# Antibody variants against a Desulfobacteraceae anti-anti-sigma factor

The binder covered a surface made of a polar strand near the target's amino terminus, parts of two helices and the adjoining loops. The target was an anti-anti-sigma regulatory factor from Desulfobacteraceae, and the binder was an antibody Fv. All structures were modeled, and the effects on binding were estimated from them without experimental testing.

Target sequence: MVSKNQDKDGNLVMKIEGSLSAYDVGELKNRLLTGLTNYQGIVFDINGVTDCDTLGVQLLLSAKKTADKLNKTFHITGYSQSIQDAVTGVGLKAEDFLCFSKEA

Starting design: VH: EVQLVQSGAEVKKPGSSVKVSCKASGGNFRTDAISWVRQAPGQGLEWMGGIISLLGMANYAQKFQGRVTITADESTSTAYMELSSLRSEDTAVYYCARSGGTVLLFDSWGQGTLVTVSS VL: NFMLTQPHSVSESPGKTVTISCTRSSGSIGSSVVYWYQQRPGSAPTTVIYRDDKRPSGVPDRFSGSIDSSSNSASLTISGLKTEDEADYYCQSVDPDIDVGVFGGGTKLTVL

Predicted complex (target, then binder):
Amino acid sequence: MVSKNQDKDGNLVMKIEGSLSAYDVGELKNRLLTGLTNYQGIVFDINGVTDCDTLGVQLLLSAKKTADKLNKTFHITGYSQSIQDAVTGVGLKAEDFLCFSKEA
Amino acid sequence: EVQLVQSGAEVKKPGSSVKVSCKASGGNFRTDAISWVRQAPGQGLEWMGGIISLLGMANYAQKFQGRVTITADESTSTAYMELSSLRSEDTAVYYCARSGGTVLLFDSWGQGTLVTVSS
Amino acid sequence: NFMLTQPHSVSESPGKTVTISCTRSSGSIGSSVVYWYQQRPGSAPTTVIYRDDKRPSGVPDRFSGSIDSSSNSASLTISGLKTEDEADYYCQSVDPDIDVGVFGGGTKLTVL
């Protein structure tokens, strides 16, 4: 489940409800690429994410890398225990993962 | 300063296709968004779609899905819009437009290309 | 899906102030940014306002944009009207649900 809005800087604000995992990665990749095509950047609200695996984390990292190549914002807001657990599970620190927002 | 120069006017028959070019100078062609907007005689502006060359994916308005193809050629800094299965109601001035990051909104416009569809 | 409604025409005398409205039919006008384009007769459009109230370089400060959430509308205000301001004006906003730039119907400004 995805809800979308636009902020006053022109970013797409995306709120994801439910799973950020291998089963959903292909569709979400397309939505992120469409967002980076259509908007000045993306603000990704993770408060509703209840399930996340390694592919979900890699998708978010890849989206950040693509946004950086385009000189666009990719900012993660909110909190999800599932994402924190998945980030830790791949050997990243949860606090370092949140640095996406400070790089923008 | 970004400048957008479009190909010349065309007269087409119903059922055919037209391909309009838009050569960009200034800016960064790979990351700039190039979009297409049309205006029928005496009518308002209508968004058709757009592309960012680096991403290689075009976004299209639902009305034109299946009839329009938007592409970009980085080597010539030129974007293209091809509209197929032309009808008389496709008679319009076709504009390319650019922004630094979005295909939906614009900060620079080409001069326009008149496409006339008549039998 | 929403529509943006503009008056078909407005007119005003040189030196005066005009306001062109852009009313959103459903959902909040404040949930997306608004751009304004000027199109002089026979010419391509040019951008005069971006992101609600900002002017591109080279656009005179007598052009201003605003949002009014109570009327669910955006406005373009042109003060100190000049004859060269005679043009069609279009608002545009974004529908994030379908990723479309929605244009208003346009307003013909006549400077008498």

The prefixes H: and L: mark the antibody's heavy and light chains, and unprefixed residues belong to the target. Numbering is sequential along each chain.

Trial 1. The starting design, the initial running best, received H:Leu54→Ile and L:Ser32→Asp. The leucine had rested against Lys69 and Leu70, and the serine's backbone had hydrogen-bonded to Lys8. The pair was predicted to weaken binding and was dropped. Isoleucine reached only Leu70, aspartate touched Gln6, and the salt bridge between L:Arg51 and Asp9 disappeared. Poorer helix packing or disturbed polar contacts could have been responsible.

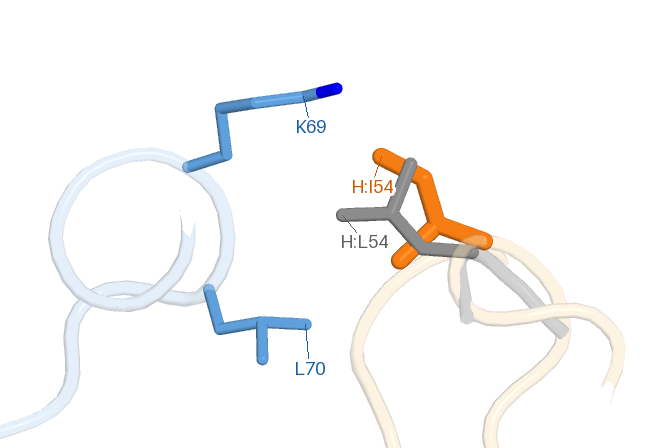
H:Leu54→Ile beside Lys69 and Leu70, with the old side chain gray, the new one orange and target residues blue. The close-ups each come from a single predicted structure, whose polar contacts are dashed; the text counts only contacts that most of the models share.

Trial 2. L:Ser31→Tyr replaced a residue whose backbone hydrogen-bonded to that of Gln6. Predicted binding stayed about the same, and serine remained. Tyrosine kept the bond and added contact with Asn5, suggesting that the backbone mattered more here than the side chain.

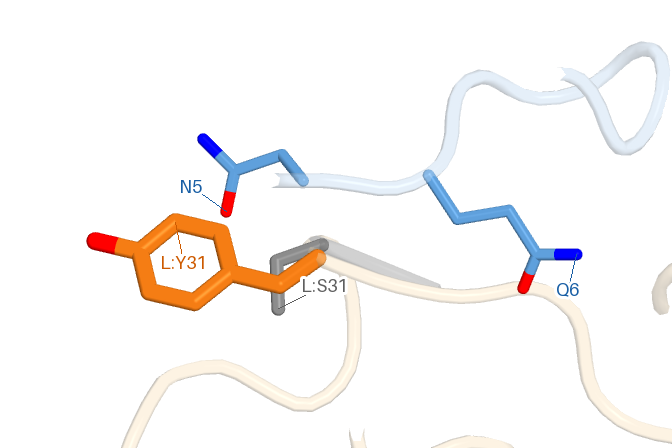
L:Ser31→Tyr with Asn5 and Gln6.

Trial 3. H:Asn59→Pro removed an amide that had touched and hydrogen-bonded to Asn38. The replacement had little predicted effect on binding and was not kept. Proline lay against Thr37 instead, so either the bond was worth little or the new packing offset its loss.

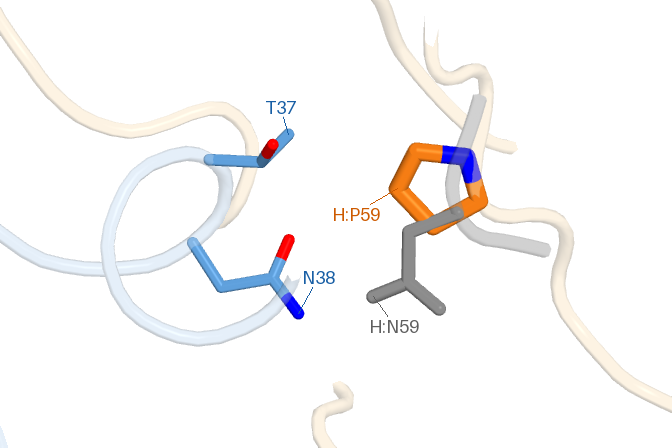
H:Asn59→Pro near Thr37 and Asn38.

Trial 4. H:Met57→Arg, H:Thr102→Ser and L:Ser32→Thr came together. Methionine had touched Leu33, threonine had met Tyr39 and bonded to the Asn38 backbone, and serine's backbone had bonded to Lys8. Binding was predicted to be essentially unchanged, so the running best stood. H:Arg57 added a hydrogen bond to Thr34, H:Ser102 preserved threonine's contacts, and L:Thr32 leaned on Gln6. Small gains may have balanced losses such as the contact between H:Leu55 and Leu36.

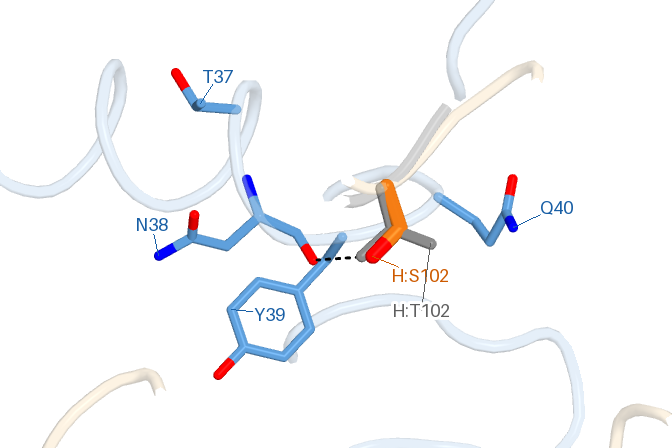
H:Thr102→Ser alongside Thr37, Asn38, Tyr39 and Gln40.

Trial 5. L:Ser31→Arg was paired with L:Pro96→Val. Serine had made the backbone bond with Gln6, while proline had touched Lys4 and Asn5 and bonded to Lys4 through its backbone. This variant was predicted to strengthen binding and became the running best. Both backbone bonds survived, arginine added hydrogen bonds to Asn5 and the Lys4 backbone, and valine settled against Asn5 and Tyr39. Either the added bonds or nonpolar packing against the tyrosine could have supplied the gain.

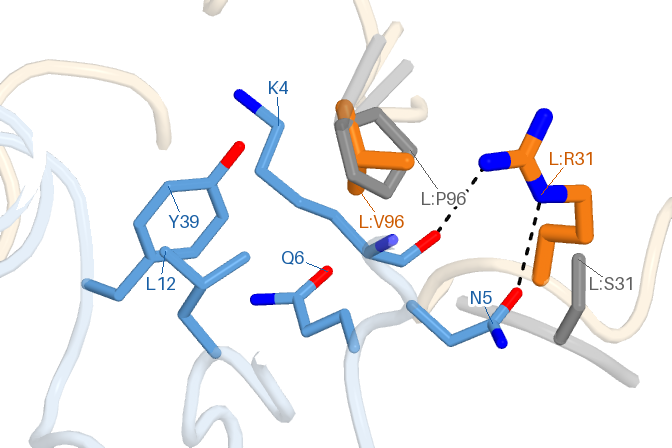
L:Pro96→Val and L:Ser31→Arg among Lys4, Asn5, Gln6 and Tyr39.

Trial 6. L:Val96→Tyr, L:Asp97→Ser and L:Asp99→Ser altered the light chain's third binding loop. Valine had contacted Lys4, Asn5 and Tyr39, and L:Asp97 had only grazed Lys4. L:Asp99 had formed a salt bridge with Lys4, hydrogen-bonded to Tyr39 and touched Thr34 and Asn38. The set was predicted to weaken binding greatly and was discarded. The antibody could not be placed reliably, leaving its new contacts unknown. Lost negative charge near Lys4 and crowding by the new tyrosine were both plausible causes.

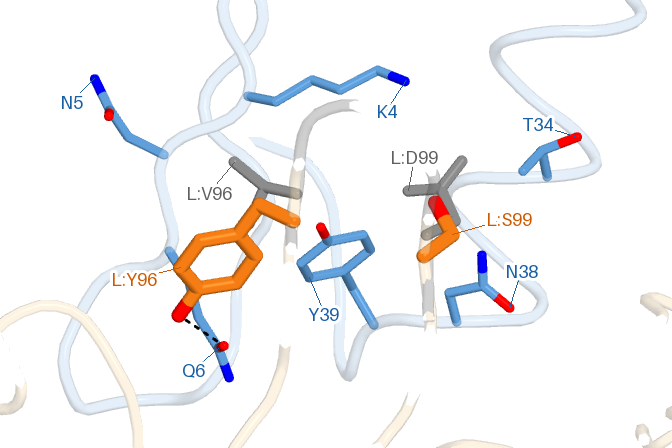
L:Val96→Tyr and L:Asp99→Ser with Lys4, Asn5, Asn38 and Tyr39.

Trial 7. H:Val103→Ile and L:Val33→Phe enlarged two valines. The first had touched Thr37 and Asn38, the second Gln6 and Lys8, with backbone bonds to Thr37 and Gln6 respectively. Much weaker binding was predicted, and both valines stayed. Isoleucine reproduced the old contacts, whereas phenylalanine shifted its packing to Lys8, Asp9 and Gly10, and L:Arg51 no longer rested on Asp9. That rearrangement made the aromatic ring the likelier cause.

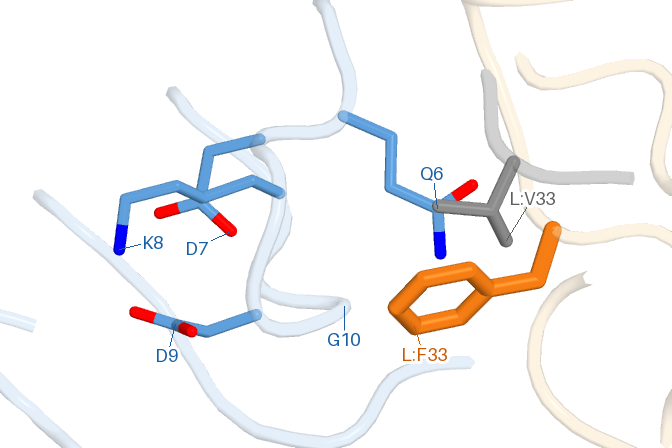
L:Val33→Phe beside the target segment from Gln6 to Gly10.

Trial 8. H:Met57→Asn shortened a side chain that had lain against Leu33 and Thr34. The prediction for binding hardly moved, and methionine was retained. Asparagine made no lasting target contact, which suggested that this packing contributed little.

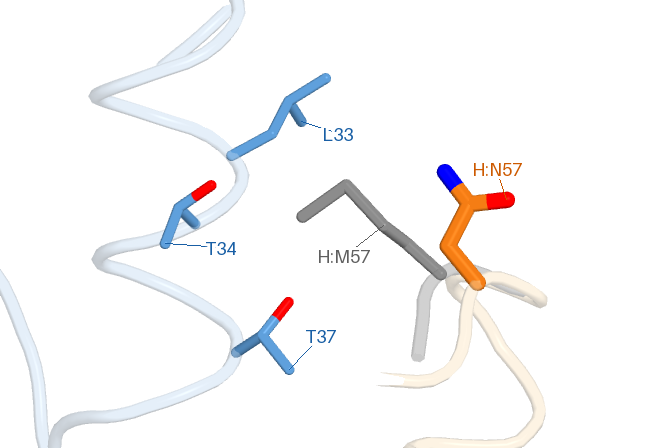
H:Met57→Asn near Leu33, Thr34 and Thr37.

Trial 9. L:Arg31→Ser, L:Ser32→Glu and L:Val33→Leu changed consecutive residues. Arginine had bonded to Lys4, Asn5 and Gln6, serine now bonded to Gln6, and valine had contacted Gln6 and Lys8. Together the replacements were predicted to weaken binding, and none was kept. L:Ser31 only brushed Asn5 and Gln6, glutamate touched Gln6 without a hydrogen bond, and leucine preserved valine's contacts. The larger side chains may have loosened the loop's fit along the strand.

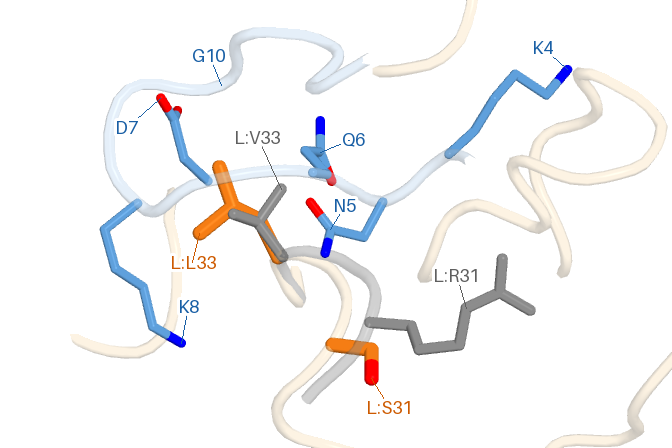
L:Val33→Leu and L:Arg31→Ser with Lys4, Asn5, Gln6 and Lys8.

Trial 10. H:Thr102→Gly removed the side chain that had bonded to the Asn38 backbone and touched Tyr39. This single replacement was predicted to strengthen binding and joined the running best. Glycine itself scarcely met the target, but neighboring H:Gly101 exchanged its bond to Lys72 for a backbone-to-backbone bond with Gln40. Glycine's small size and flexibility probably allowed the loop to sit more favorably.

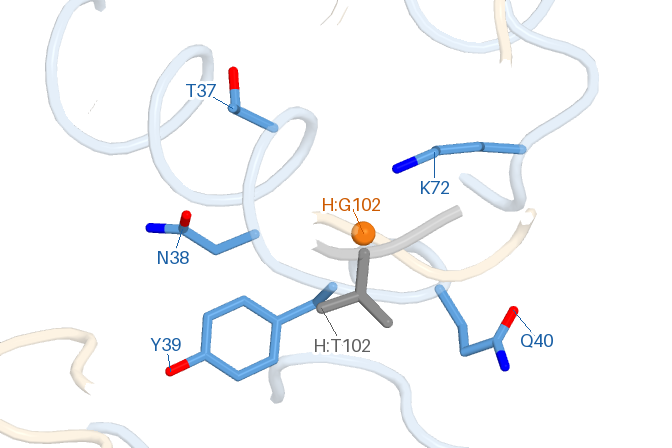
H:Thr102→Gly amid Asn38, Tyr39, Gln40 and Lys72.

Trial 11. L:Arg31→Ser, made alone, removed the side chain that had bonded to Asn5 and the Lys4 backbone. No appreciable change in binding was predicted, and arginine stayed. Serine maintained the backbone pairing with Gln6. Arginine's extra bonds thus appeared dispensable, pointing to L:Val96 as the likelier source of the gain in trial 5.

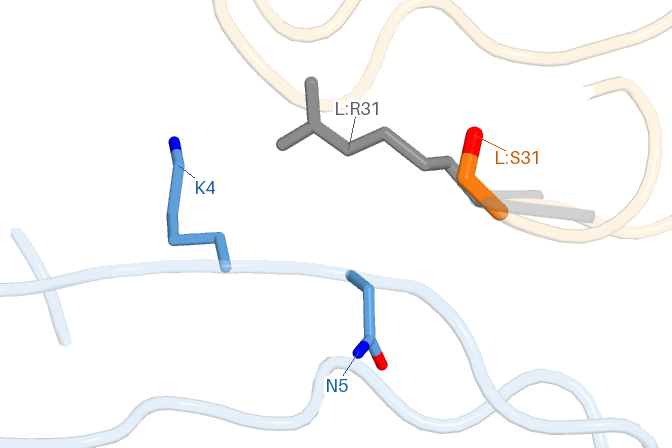
L:Arg31→Ser next to Lys4 and Asn5.

Trial 12. H:Gly102→Thr was combined with L:Val33→Phe. Glycine had only skimmed Thr37, Asn38, Tyr39 and Lys72, while valine had sat against Gln6 and Lys8. The combination was predicted to weaken binding sharply and was set aside. Threonine regained its Asn38 bond as H:Gly101 lost its Gln40 bond. Phenylalanine lay against Lys8 and Gly10, L:Ser32 lost its bond to Gln6, and L:Arg51 again lost its packing against Asp9. The ring probably compounded the cost of undoing trial 10.

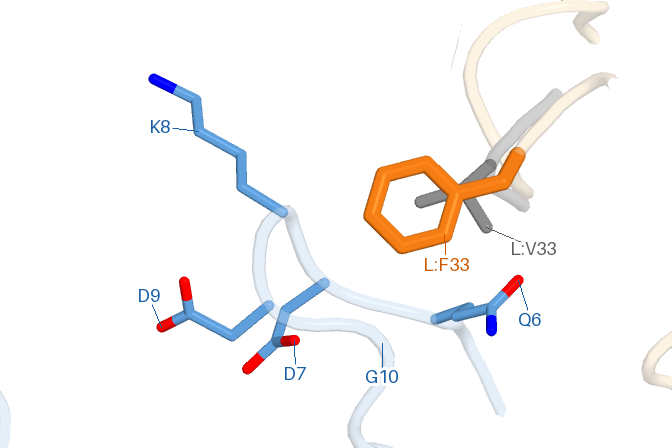
L:Val33→Phe with Gln6, Lys8, Asp9 and Gly10.

Trial 13. The replacements were H:Gly102→Ser, L:Arg31→Ser and L:Ser32→Gly. Glycine had made only glancing contacts, arginine had bonded to Lys4, Asn5 and Gln6, and serine had bonded to Gln6. Predicted binding weakened, leaving the running best in place. L:Ser31 kept the backbone pairing, but L:Gly32 hardly reached Gln6. H:Ser102 bonded to Asn38, and H:Gly101 switched from Gln40 back to Lys72. Serine therefore seemed to hold the heavy-chain loop as threonine had, although the light-chain changes may also have contributed.

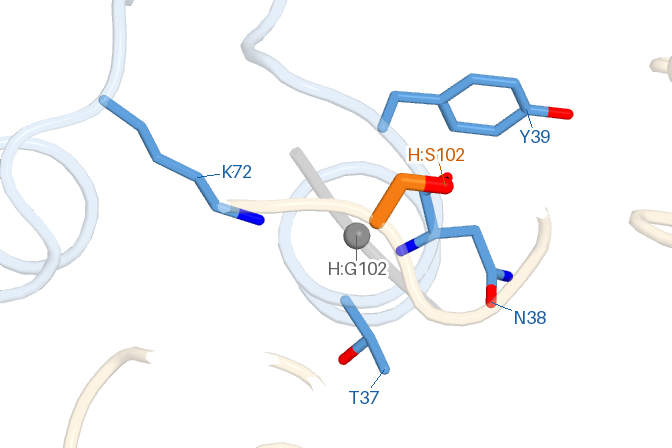
H:Gly102→Ser near Thr37, Asn38, Tyr39 and Lys72.

Trial 14. H:Thr31→Gln, L:Arg51→Lys and L:Asp99→Tyr were made together. Threonine had touched Leu70 and arginine Asp9, while aspartate had bridged to Lys4, bonded to Tyr39 and touched Asn38. A large weakening of binding was predicted, and the variant was dropped. Glutamine bonded to the Lys69 backbone, and lysine to Gln40 and the Asp9 backbone. Tyrosine lay against Thr34, Asn38 and Tyr39 but offered Lys4 only a hydrogen bond. Losing the salt bridge was a plausible cause, though the aspartate was never replaced alone.

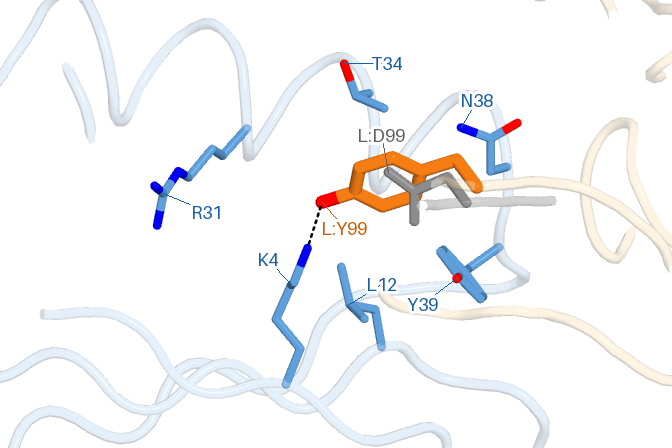
L:Asp99→Tyr among Lys4, Thr34, Asn38 and Tyr39.

Trial 15. H:Ile52→Leu accompanied L:Arg31→Thr and L:Gly101→Ala. Isoleucine had touched Thr37, arginine had bonded to Lys4, Asn5 and Gln6, and glycine had made no persistent target contact. The set was predicted to strengthen binding and became the running best. Leucine reached both Thr37 and Leu70, threonine kept the Gln6 backbone pairing, and alanine still lacked a stable contact. Thr37 gained packing from H:Met57 and lost it from H:Leu55 and H:Val103. A better fit across the helices may have helped, but no replacement was isolated.

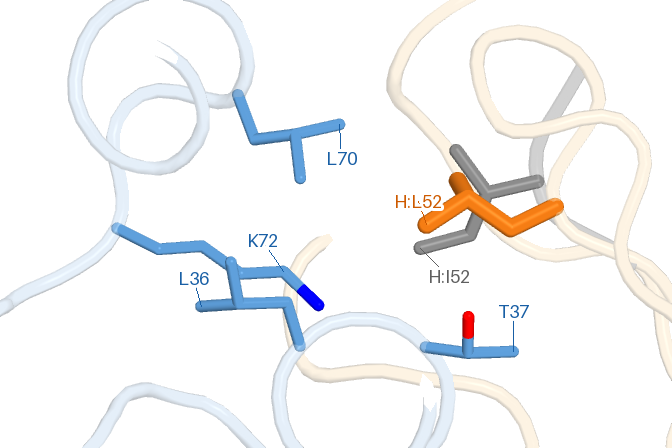
H:Ile52→Leu beside Leu36, Thr37, Leu70 and Lys72.

The best design overall came from trial 15 and carried H:Ile52→Leu, H:Thr102→Gly, L:Ser31→Thr, L:Pro96→Val and L:Gly101→Ala relative to the start. Together these were predicted to strengthen binding greatly, and the interface was modeled with confidence.

Final design: VH: EVQLVQSGAEVKKPGSSVKVSCKASGGNFRTDAISWVRQAPGQGLEWMGGILSLLGMANYAQKFQGRVTITADESTSTAYMELSSLRSEDTAVYYCARSGGGVLLFDSWGQGTLVTVSS VL: NFMLTQPHSVSESPGKTVTISCTRSSGSIGTSVVYWYQQRPGSAPTTVIYRDDKRPSGVPDRFSGSIDSSSNSASLTISGLKTEDEADYYCQSVDVDIDVAVFGGGTKLTVL

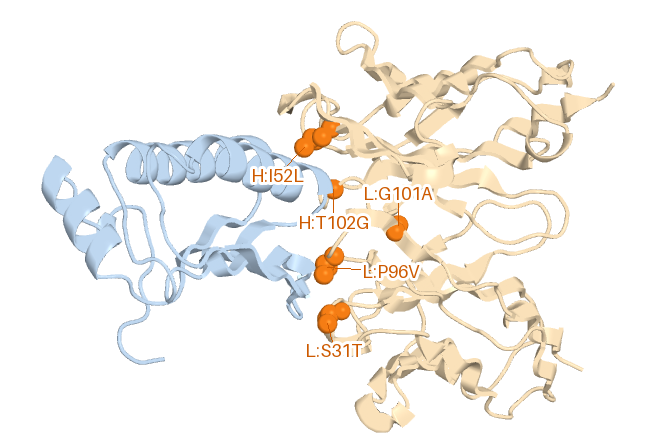
The whole final complex, with the target pale blue, the binder pale orange and side chains that differ from the start as orange spheres.

Along the target's strand and adjoining loop, the predictions favored backbone bonds to Gln6 from L:Thr31 and L:Val33, with acidic side chains facing the lysines: L:Asp99 at Lys4 and the unvaried L:Asp52 at Lys8. Position L:31 tolerated several side chains, whereas compact valine appeared best at L:33. Around Tyr39 and Gln40, they favored valine at L:96 and, most clearly, glycine at H:102, with the flanking backbone bonded to Thr37 and Gln40. Over the helices, the preferred design placed nonpolar leucines at H:52, H:54 and H:55 against Leu70, while H:57 and H:59 were more forgiving. The predictions argued against threonine, and probably serine, at H:102. On the evidence of combined replacements only, they also disfavored an aromatic ring at L:33, loss of the charge at L:99, and an acidic residue or glycine at L:32.